The site on this target, mitochondrial glutaredoxin-2, poses a problem of mixed chemistry. An exposed phenylalanine and methionine lie beside a cysteine-glycine turn, ringed by charged and polar side chains. A binder has to cover the greasy patch without stranding those groups away from water.

Target sequence: MNSLRTLVKCTGSSLLRVSQRNIMGSLFSSDTGSSNPELEQFVKEKINGNCVMVFSKTTCGFCRMAKETLNNAGATYEALEINNRPDAYEIQSILGKMTGSTTVPRVFINGKCIGGGSETKSLHNAGKLIPMIEDCGIKASL

Starting design, a 69-residue minibinder: SLSPEFVRMLRDFLRREGVEKYADEIIEFLAVMEEDDDEEMMYSFFRFYLTPRQARRLMRMVRRYKASR

Predicted starting complex, target first:
């Protein structure tokens, strides 16, 4: 009931349905060995192959805010829109293991997660976003 | 951070408009935008969740709050 309409996760919330882990299997730990090594490698390649990488859904207001903030900072960013992919949930799970949050947007600069849309905007407002972008390989490659 | 009074006013508005389910997202967004006057970004964000009329009314509430701060 409660999480069906919230499958479109925005912000740093990872409000999944109440865990019915009364036994072993743990949604919380995600250490049940359900990894997909090929998909995990794909995600890592996106992160490491781009100075600025955004995992996103087109239906999410915070995802748009993150992208607009990056544009205002003059960033060239790569975005993967996951909302129409059959593996979207698995991608979010992989990101959750890597970063501590399954929500979109997930924003990476120089291979490091900086958070979601709120964190991206806050960094820009504090004057910290542009230096982070300038420190990564986009400037060096030109 | 947003004042508690404004947050209550915001939740009451969203409840009356039948969109309280988006209150946490809108509150989080407005906290991030507290020191930022980019109204185009704010309106664009609101339109993900609200009709044009609702978004314009919320923009007026935000303007008044920022002016009173």
């Amino acid at each position: 009931m409660n999480s069906l309409r919230t499958l479109v996760k925005c912000t740093g919330s990872s409000l999944l349905r109440v865990s019915q882990r009364n036994i072993m299997g743990s949604l919380f730990s995600s250490d049940t060995g359900s990894s997909n090594p090929e998909l995990e490698q794909f995600v890592k390649e996106k992160i490491n192959g781009n100075c600025v990488m955004v995992f996103s859904k087109t239906t999410c207001g915070f995802c748009r805010m993150a992208k607009e903030t990056l544009n205002n900072a003059g960033a060239t960013y790569e975005a993967l829109e996951i909302n129409n992919r059959p593996d979207a949930y698995e991608i979010q799970s992989i990101l959750g293991k890597m970063t501590g949050s399954t929500t979109v947007p997930r924003v990476f600069i120089n291979g490091k997660c900086i958070g979601g849309g709120s964190e991206t905007k806050s960094l820009h407002n504090a004057g910290k976003l542009i230096p982070m972008i300038e420190d990564c390989g986009i400037k060096a490659s030109l | 951070s947003l004042s508690p009074e404004f947050v209550r006013m915001l939740r009451d508005f969203l409840r009356r408009e039948g969109v309280e389910k988006y209150a946490d997202e809108i509150i989080e967004f407005l906290a991030v935008m507290e020191e930022d006057d980019d109204e185009e970004m704010m309106y664009s964000f609101f339109r993900f969740y609200l009709t044009p009329r609702q978004a314009r009314r919320l923009m007026r509430m935000v303007r008044r709050y920022k002016a009173s701060r």

All structures and binding outcomes here are predictions from a modeled interface, not measurements. Each step edits the template, meaning the best design so far. Edited residues always belong to the binder, and the partners they touch to the target. At the start, binder helices 2 and 3 lie across the site.

## Step 1: S44Y and F48M

Both edits fall in helix 3. Ser44 hydrogen-bonds to the target's Arg64, and Phe48 covers Thr59, Cys60, Gly61 and Arg64. Of the template and this variant, the template is predicted to bind far better. The variant finds no reliable placement. Tyrosine may crowd the space serine occupies, or flexible methionine may fit the turn poorly.

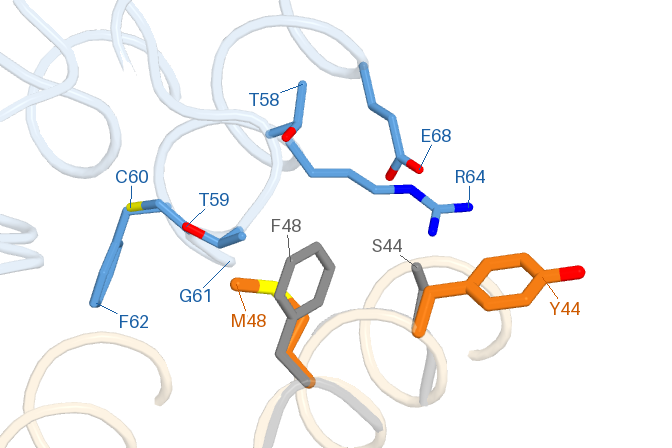
S44Y and F48M overlaid on the template's pose near target Cys60, Gly61 and Arg64, with old side chains gray, new ones orange and target residues blue. The close-ups each come from a single predicted structure, whose polar contacts are dashed; the text follows the consensus of the predictions, so the two can differ.

## Step 2: E28Y

Glu28, in helix 2, rests against the target's Phe62 and hydrogen-bonds to Ser118. E28Y makes predicted binding stronger, and the variant becomes the template.

Tyr28 touches Phe62 and Arg5, and the pose shifts. Binder Asp36 gains a hydrogen bond to Asn125, Asp38 a salt bridge to Lys121, and Ser44 a hydrogen bond to Glu68, while Val32 leaves Lys121. The benefit may come from this reseating as much as from the ring.

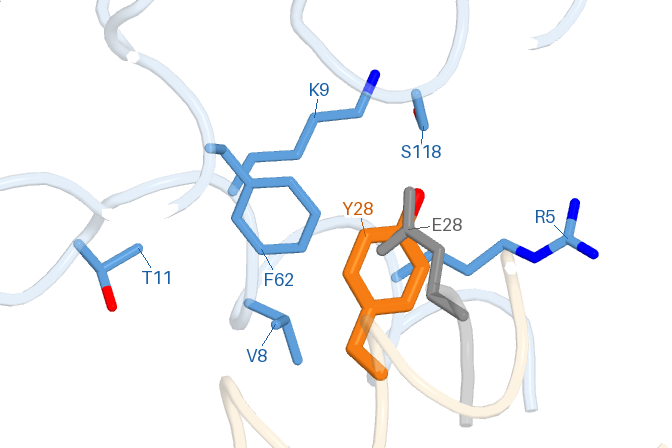
E28Y with target Arg5, Phe62 and Ser118.

## Step 3: D38S and S44E

Asp38, in the loop between the contacting helices, pairs with the target's Lys121, and Ser44 bonds to Glu68. Together these edits sharply lower predicted affinity, leaving no dependable pose. One removes a salt bridge and the other likely sets an acid beside an acid, so either could be responsible.

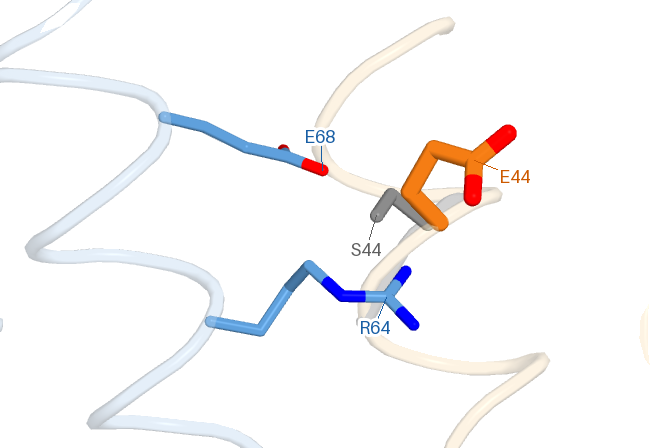
S44E overlaid on the template's pose, with target Arg64 and Glu68.

## Step 4: Y28D and F45Y

Tyr28 contacts the target's Arg5 and Phe62, while Phe45 in helix 3 lies over Gly61 and Phe62. Checked in silico, the pair looks like a major downgrade, and the complex becomes uncertain. Aspartate may be too short to cover Phe62, and the added hydroxyl at 45 may be buried without a partner.

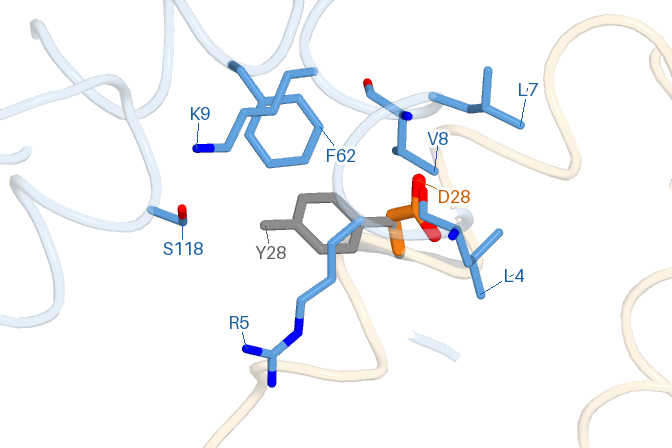
Y28D overlaid on the template's pose, with target Arg5, Val8 and Phe62.

## Step 5: D24A and E35N

Asp24 in helix 2 only grazes the target's Val8, and loop residue Glu35 has no lasting partner. For predicted binding, the pair is beneficial, and both edits enter the template.

Ala24 sits against Asn2 and Arg5, and its backbone hydrogen-bonds to Thr6. Asn35 remains without a steady contact. A small neutral side chain may let the target's N-terminal stretch approach, though the edits are not tested separately.

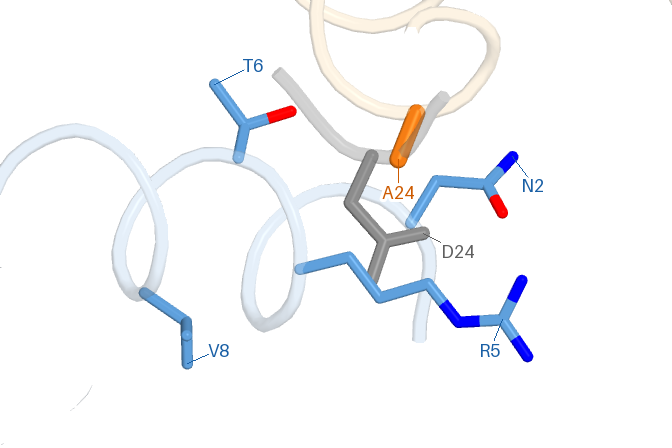
D24A with target Asn2, Arg5, Thr6 and Val8.

## Step 6: Y28W and M41E

Tyr28 now touches the target's Ser3, Thr6 and Phe62. Met41, in helix 3, lies against Met65, Glu68 and Lys121. Relative to the template, the edits seem to strongly disfavor the modeled complex, which has no clear arrangement. Glutamate would put a charge beside nonpolar Met65 and acidic Glu68, and tryptophan may be too bulky.

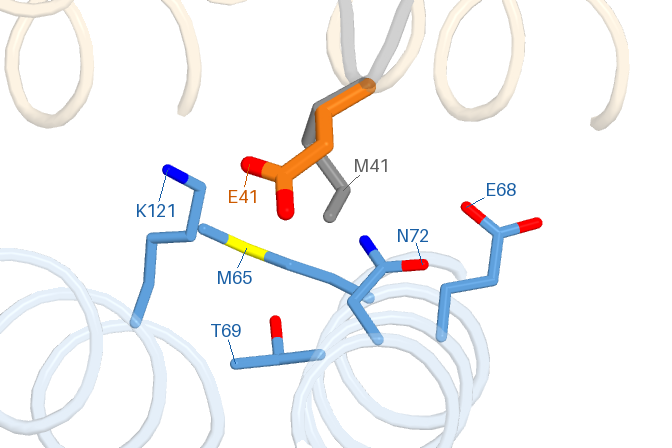
M41E overlaid on the template's pose, with target Met65, Glu68 and Lys121.

## Step 7: I27V and F48D

Ile27 in helix 2 makes no regular target contact, while Phe48 covers the target's Thr59 to Gly61 turn and Arg64. Between template and variant, the predicted better binder is the template, by a wide margin. The variant cannot be placed with confidence. Burying a carboxylate against the turn is probably costly even with Arg64 nearby, though I27V could also disturb the binder's fold.

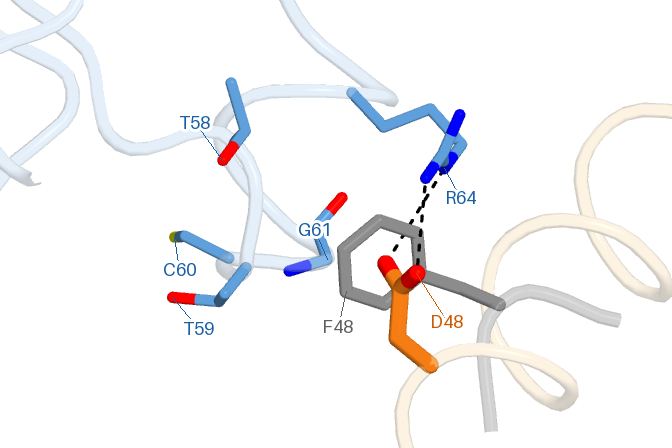
F48D with target Thr59, Cys60, Gly61 and Arg64.

## Step 8: Y28E and V32F

In helix 2, Tyr28 contacts the target's Ser3, Thr6 and Phe62, and Val32 touches Ser118. These edits strengthen predicted binding and are carried forward.

Glu28 hydrogen-bonds to Thr11 and the backbone of Gly12 while leaning on Thr11 and Phe62. Phe32 spans Ser118 and Lys121, plausibly using the lysine's hydrocarbon stem as a nonpolar surface. Glutamate loses to tyrosine in step 2 but has new partners here, so its value seems to depend on context. The gain may also come from Phe32.

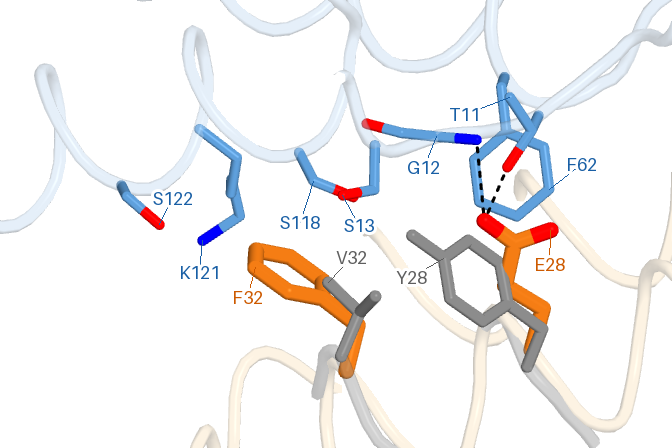
Y28E and V32F with target Thr11, Gly12, Phe62, Ser118 and Lys121.

## Step 9: E25N and S44D

Glu25 in helix 2 brushes the target's Phe62, and Ser44 hydrogen-bonds to Glu68. The effect of this pair is a steep drop in computed affinity, with no trustworthy pose. As in step 3, an acid at 44 may repel Glu68, but again it arrives with a second edit.

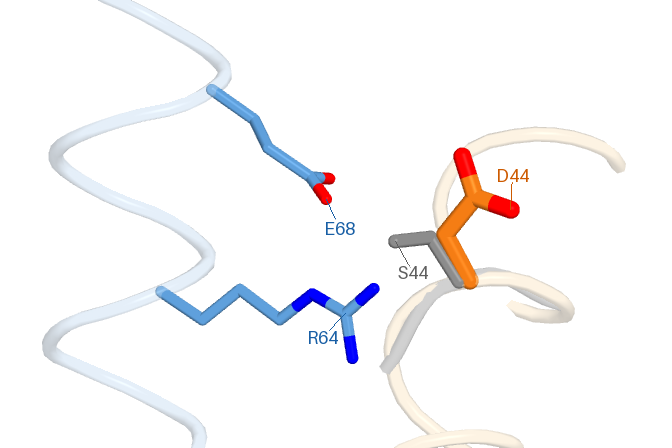
S44D overlaid on the template's pose, with target Arg64 and Glu68.

## Step 10: A23E and F48V

Ala23 in helix 2 has no stable target partner, and Phe48 lies on the target's Thr59, Cys60, Gly61 and Arg64. In silico, the pair looks like an upgrade, and it joins the template.

Val48 keeps the same partners, and Glu23 finds none. Elsewhere, binder Phe32 gains contact with Met65, Met33 with Lys121, and Met41 with Glu68. A compact nonpolar group at 48 may let the helices settle closer.

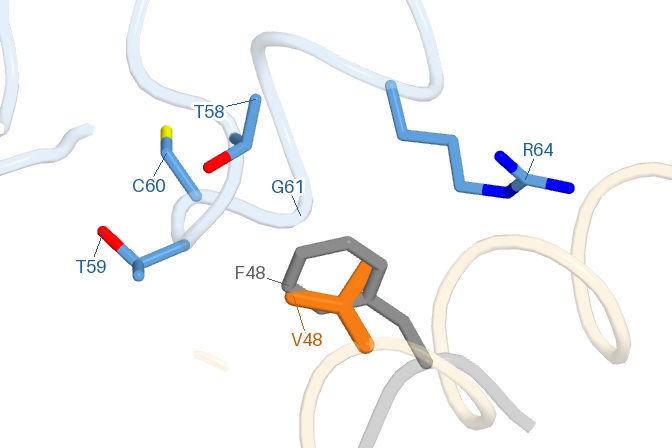
F48V with target Thr59, Cys60, Gly61 and Arg64.

## Step 11: E25D and M41R

Glu25 lightly touches the target's Cys10 and Phe62, and Met41 contacts Met65, Glu68 and Lys121. For binding, these edits are predicted to be severely detrimental, and no convincing complex forms. Arginine could pair with Glu68, but it would also bring charge up to Met65 and Lys121. The part played by E25D is unknown.

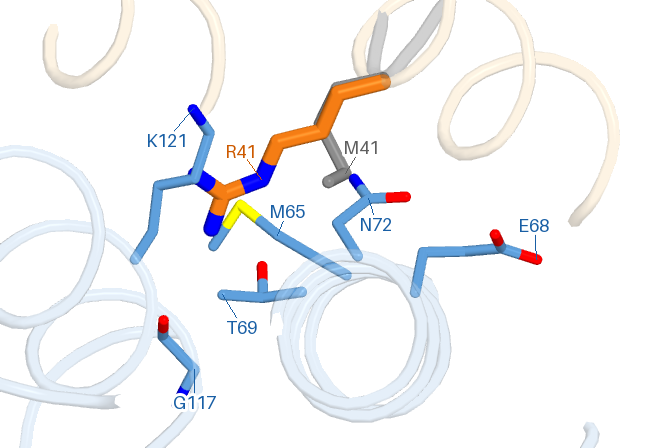
M41R overlaid on the template's pose, with target Met65, Glu68 and Lys121.

## Step 12: F45V and Y49H

In helix 3, Phe45 covers the target's Gly61 and Phe62, and Tyr49 rests on Gly61 and hydrogen-bonds to its backbone. Compared with the template, the edits seem to leave modeled complex formation about unchanged, so the template stays.

Val45 touches Gly61 and Met65, and His49 bonds to the backbone of Thr59. Binder Glu25 gains a bond to the Gly61 backbone and Met41 reaches Thr69, while Met33 loses Lys121. Gains and losses appear to balance.

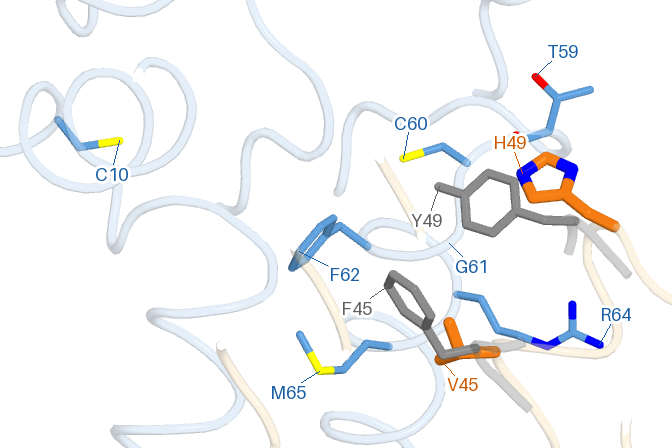
F45V and Y49H with target Thr59, Gly61, Phe62 and Met65.

## Step 13: F29L and F32D

Phe29 in helix 2 sits on the target's Phe62 and Met65, and Phe32 on Met65, Ser118 and Lys121. Of the two designs, the template is expected to bind much better. The variant's position is unresolved. Removing both rings probably uncovers the hydrophobic patch, a loss that any pairing of Asp32 with Lys121 would not repay.

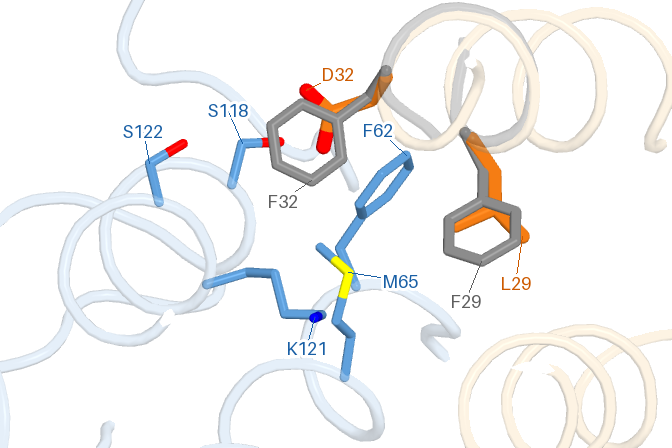
F29L and F32D overlaid on the template's pose, with target Phe62, Met65 and Lys121.

## Step 14: F29I and V48Q

Phe29 contacts the target's Phe62 and Met65, while Val48 covers the turn and Arg64. The edits make predicted binding far weaker, with no settled pose. Isoleucine may not replace the ring's flat surface, and glutamine brings a polar amide to a spot where only valine and phenylalanine have held up.

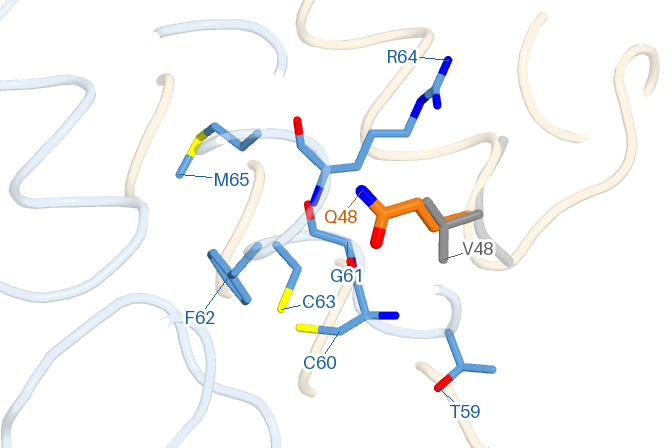
V48Q overlaid on the template's pose, with target Thr59, Cys60, Gly61 and Arg64.

## Step 15: D36N and Y49W

Loop residue Asp36 forms a salt bridge with the target's Lys121 and a hydrogen bond with Asn125. Tyr49 bonds to the Gly61 backbone. This pair greatly lowers expected affinity, and the binder has no reliable seat. Asparagine gives up the charge, and tryptophan may be too large for a place that accepts tyrosine or histidine.

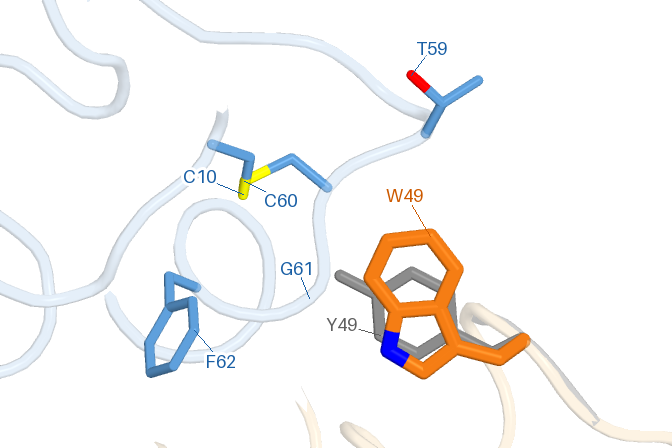
Y49W overlaid on the template's pose, with target Thr59, Gly61 and Phe62.

## Step 16: M9E and V48F

Met9, in helix 1, has no consistent target contact, and Val48 touches the target's Thr59, Cys60, Gly61 and Arg64. Checked computationally, the pair looks like a downgrade and is dropped.

Phe48 keeps those partners and Glu9 has none, but binder Met33 loses Lys121. This partly reverses step 10 and supports a preference for valine, although M9E could affect the fold.

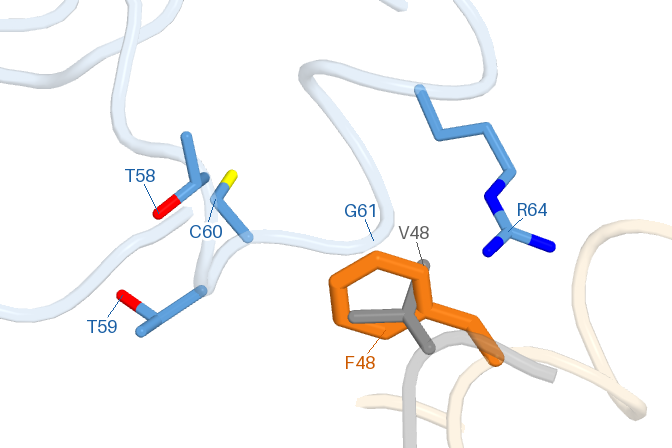
V48F with target Thr59, Cys60, Gly61 and Arg64.

## Step 17: E28D and M41Q

Glu28 bonds to the target's Thr11 and Gly12 and touches Phe62, while Met41 lies on Met65, Glu68 and Lys121. For predicted binding, the pair is highly detrimental, giving no credible pose. Aspartate may fall short of the glutamate's partners, and glutamine, though close to methionine in size, is polar.

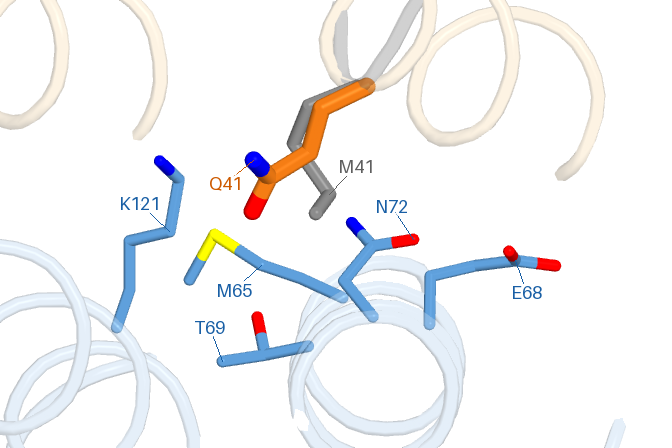
M41Q overlaid on the template's pose, with target Met65, Glu68 and Lys121.

## The resulting design

The best design is the one from step 10. It carries A23E, D24A, V32F, E35N and F48V, with position 28 back at glutamate. It is predicted to bind far better than the start, through a confidently modeled interface.

Final sequence: SLSPEFVRMLRDFLRREGVEKYEAEIIEFLAFMENDDDEEMMYSFFRVYLTPRQARRLMRMVRRYKASR

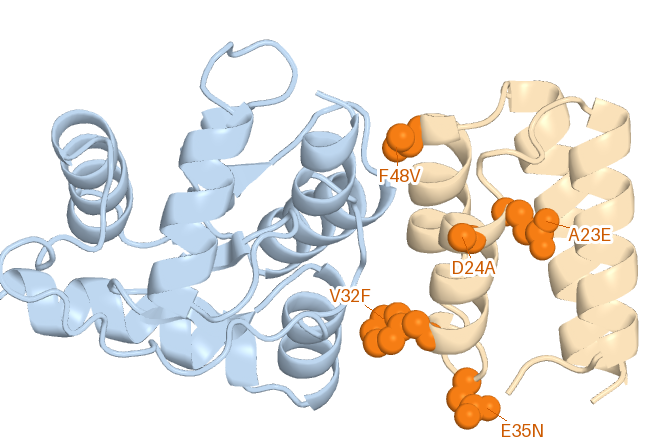
The final complex, with the target pale blue, the binder pale orange and side chains that differ from the start as orange spheres.

## What this target wants

The predictions favor a nonpolar center. Binder Phe29, Phe32, Met41 and Phe45 cover the target's Gly61, Phe62, Met65 and the stem of Lys121, which Met33 also touches. Position 48 does best with compact valine against the Cys60 turn. Valine at 45 with histidine at 49 does about as well as phenylalanine with tyrosine.

At the rim, they favor polar groups with the right reach: binder Glu28 toward the target's Thr11 and Gly12, Asp36 and Asp38 around Lys121, and Tyr49 at the Gly61 backbone. Small, neutral Ser44 sits between the target's Arg64 and Glu68, bonding to Arg64 in the final model.

Most edits come in pairs, so individual blame is an inference. Still, the predictions argue against charged or polar side chains at 41 and 48, acids or bulk at 44, aspartate at 28 or 32, tryptophan at 28 or 49, and giving up the ring at 29.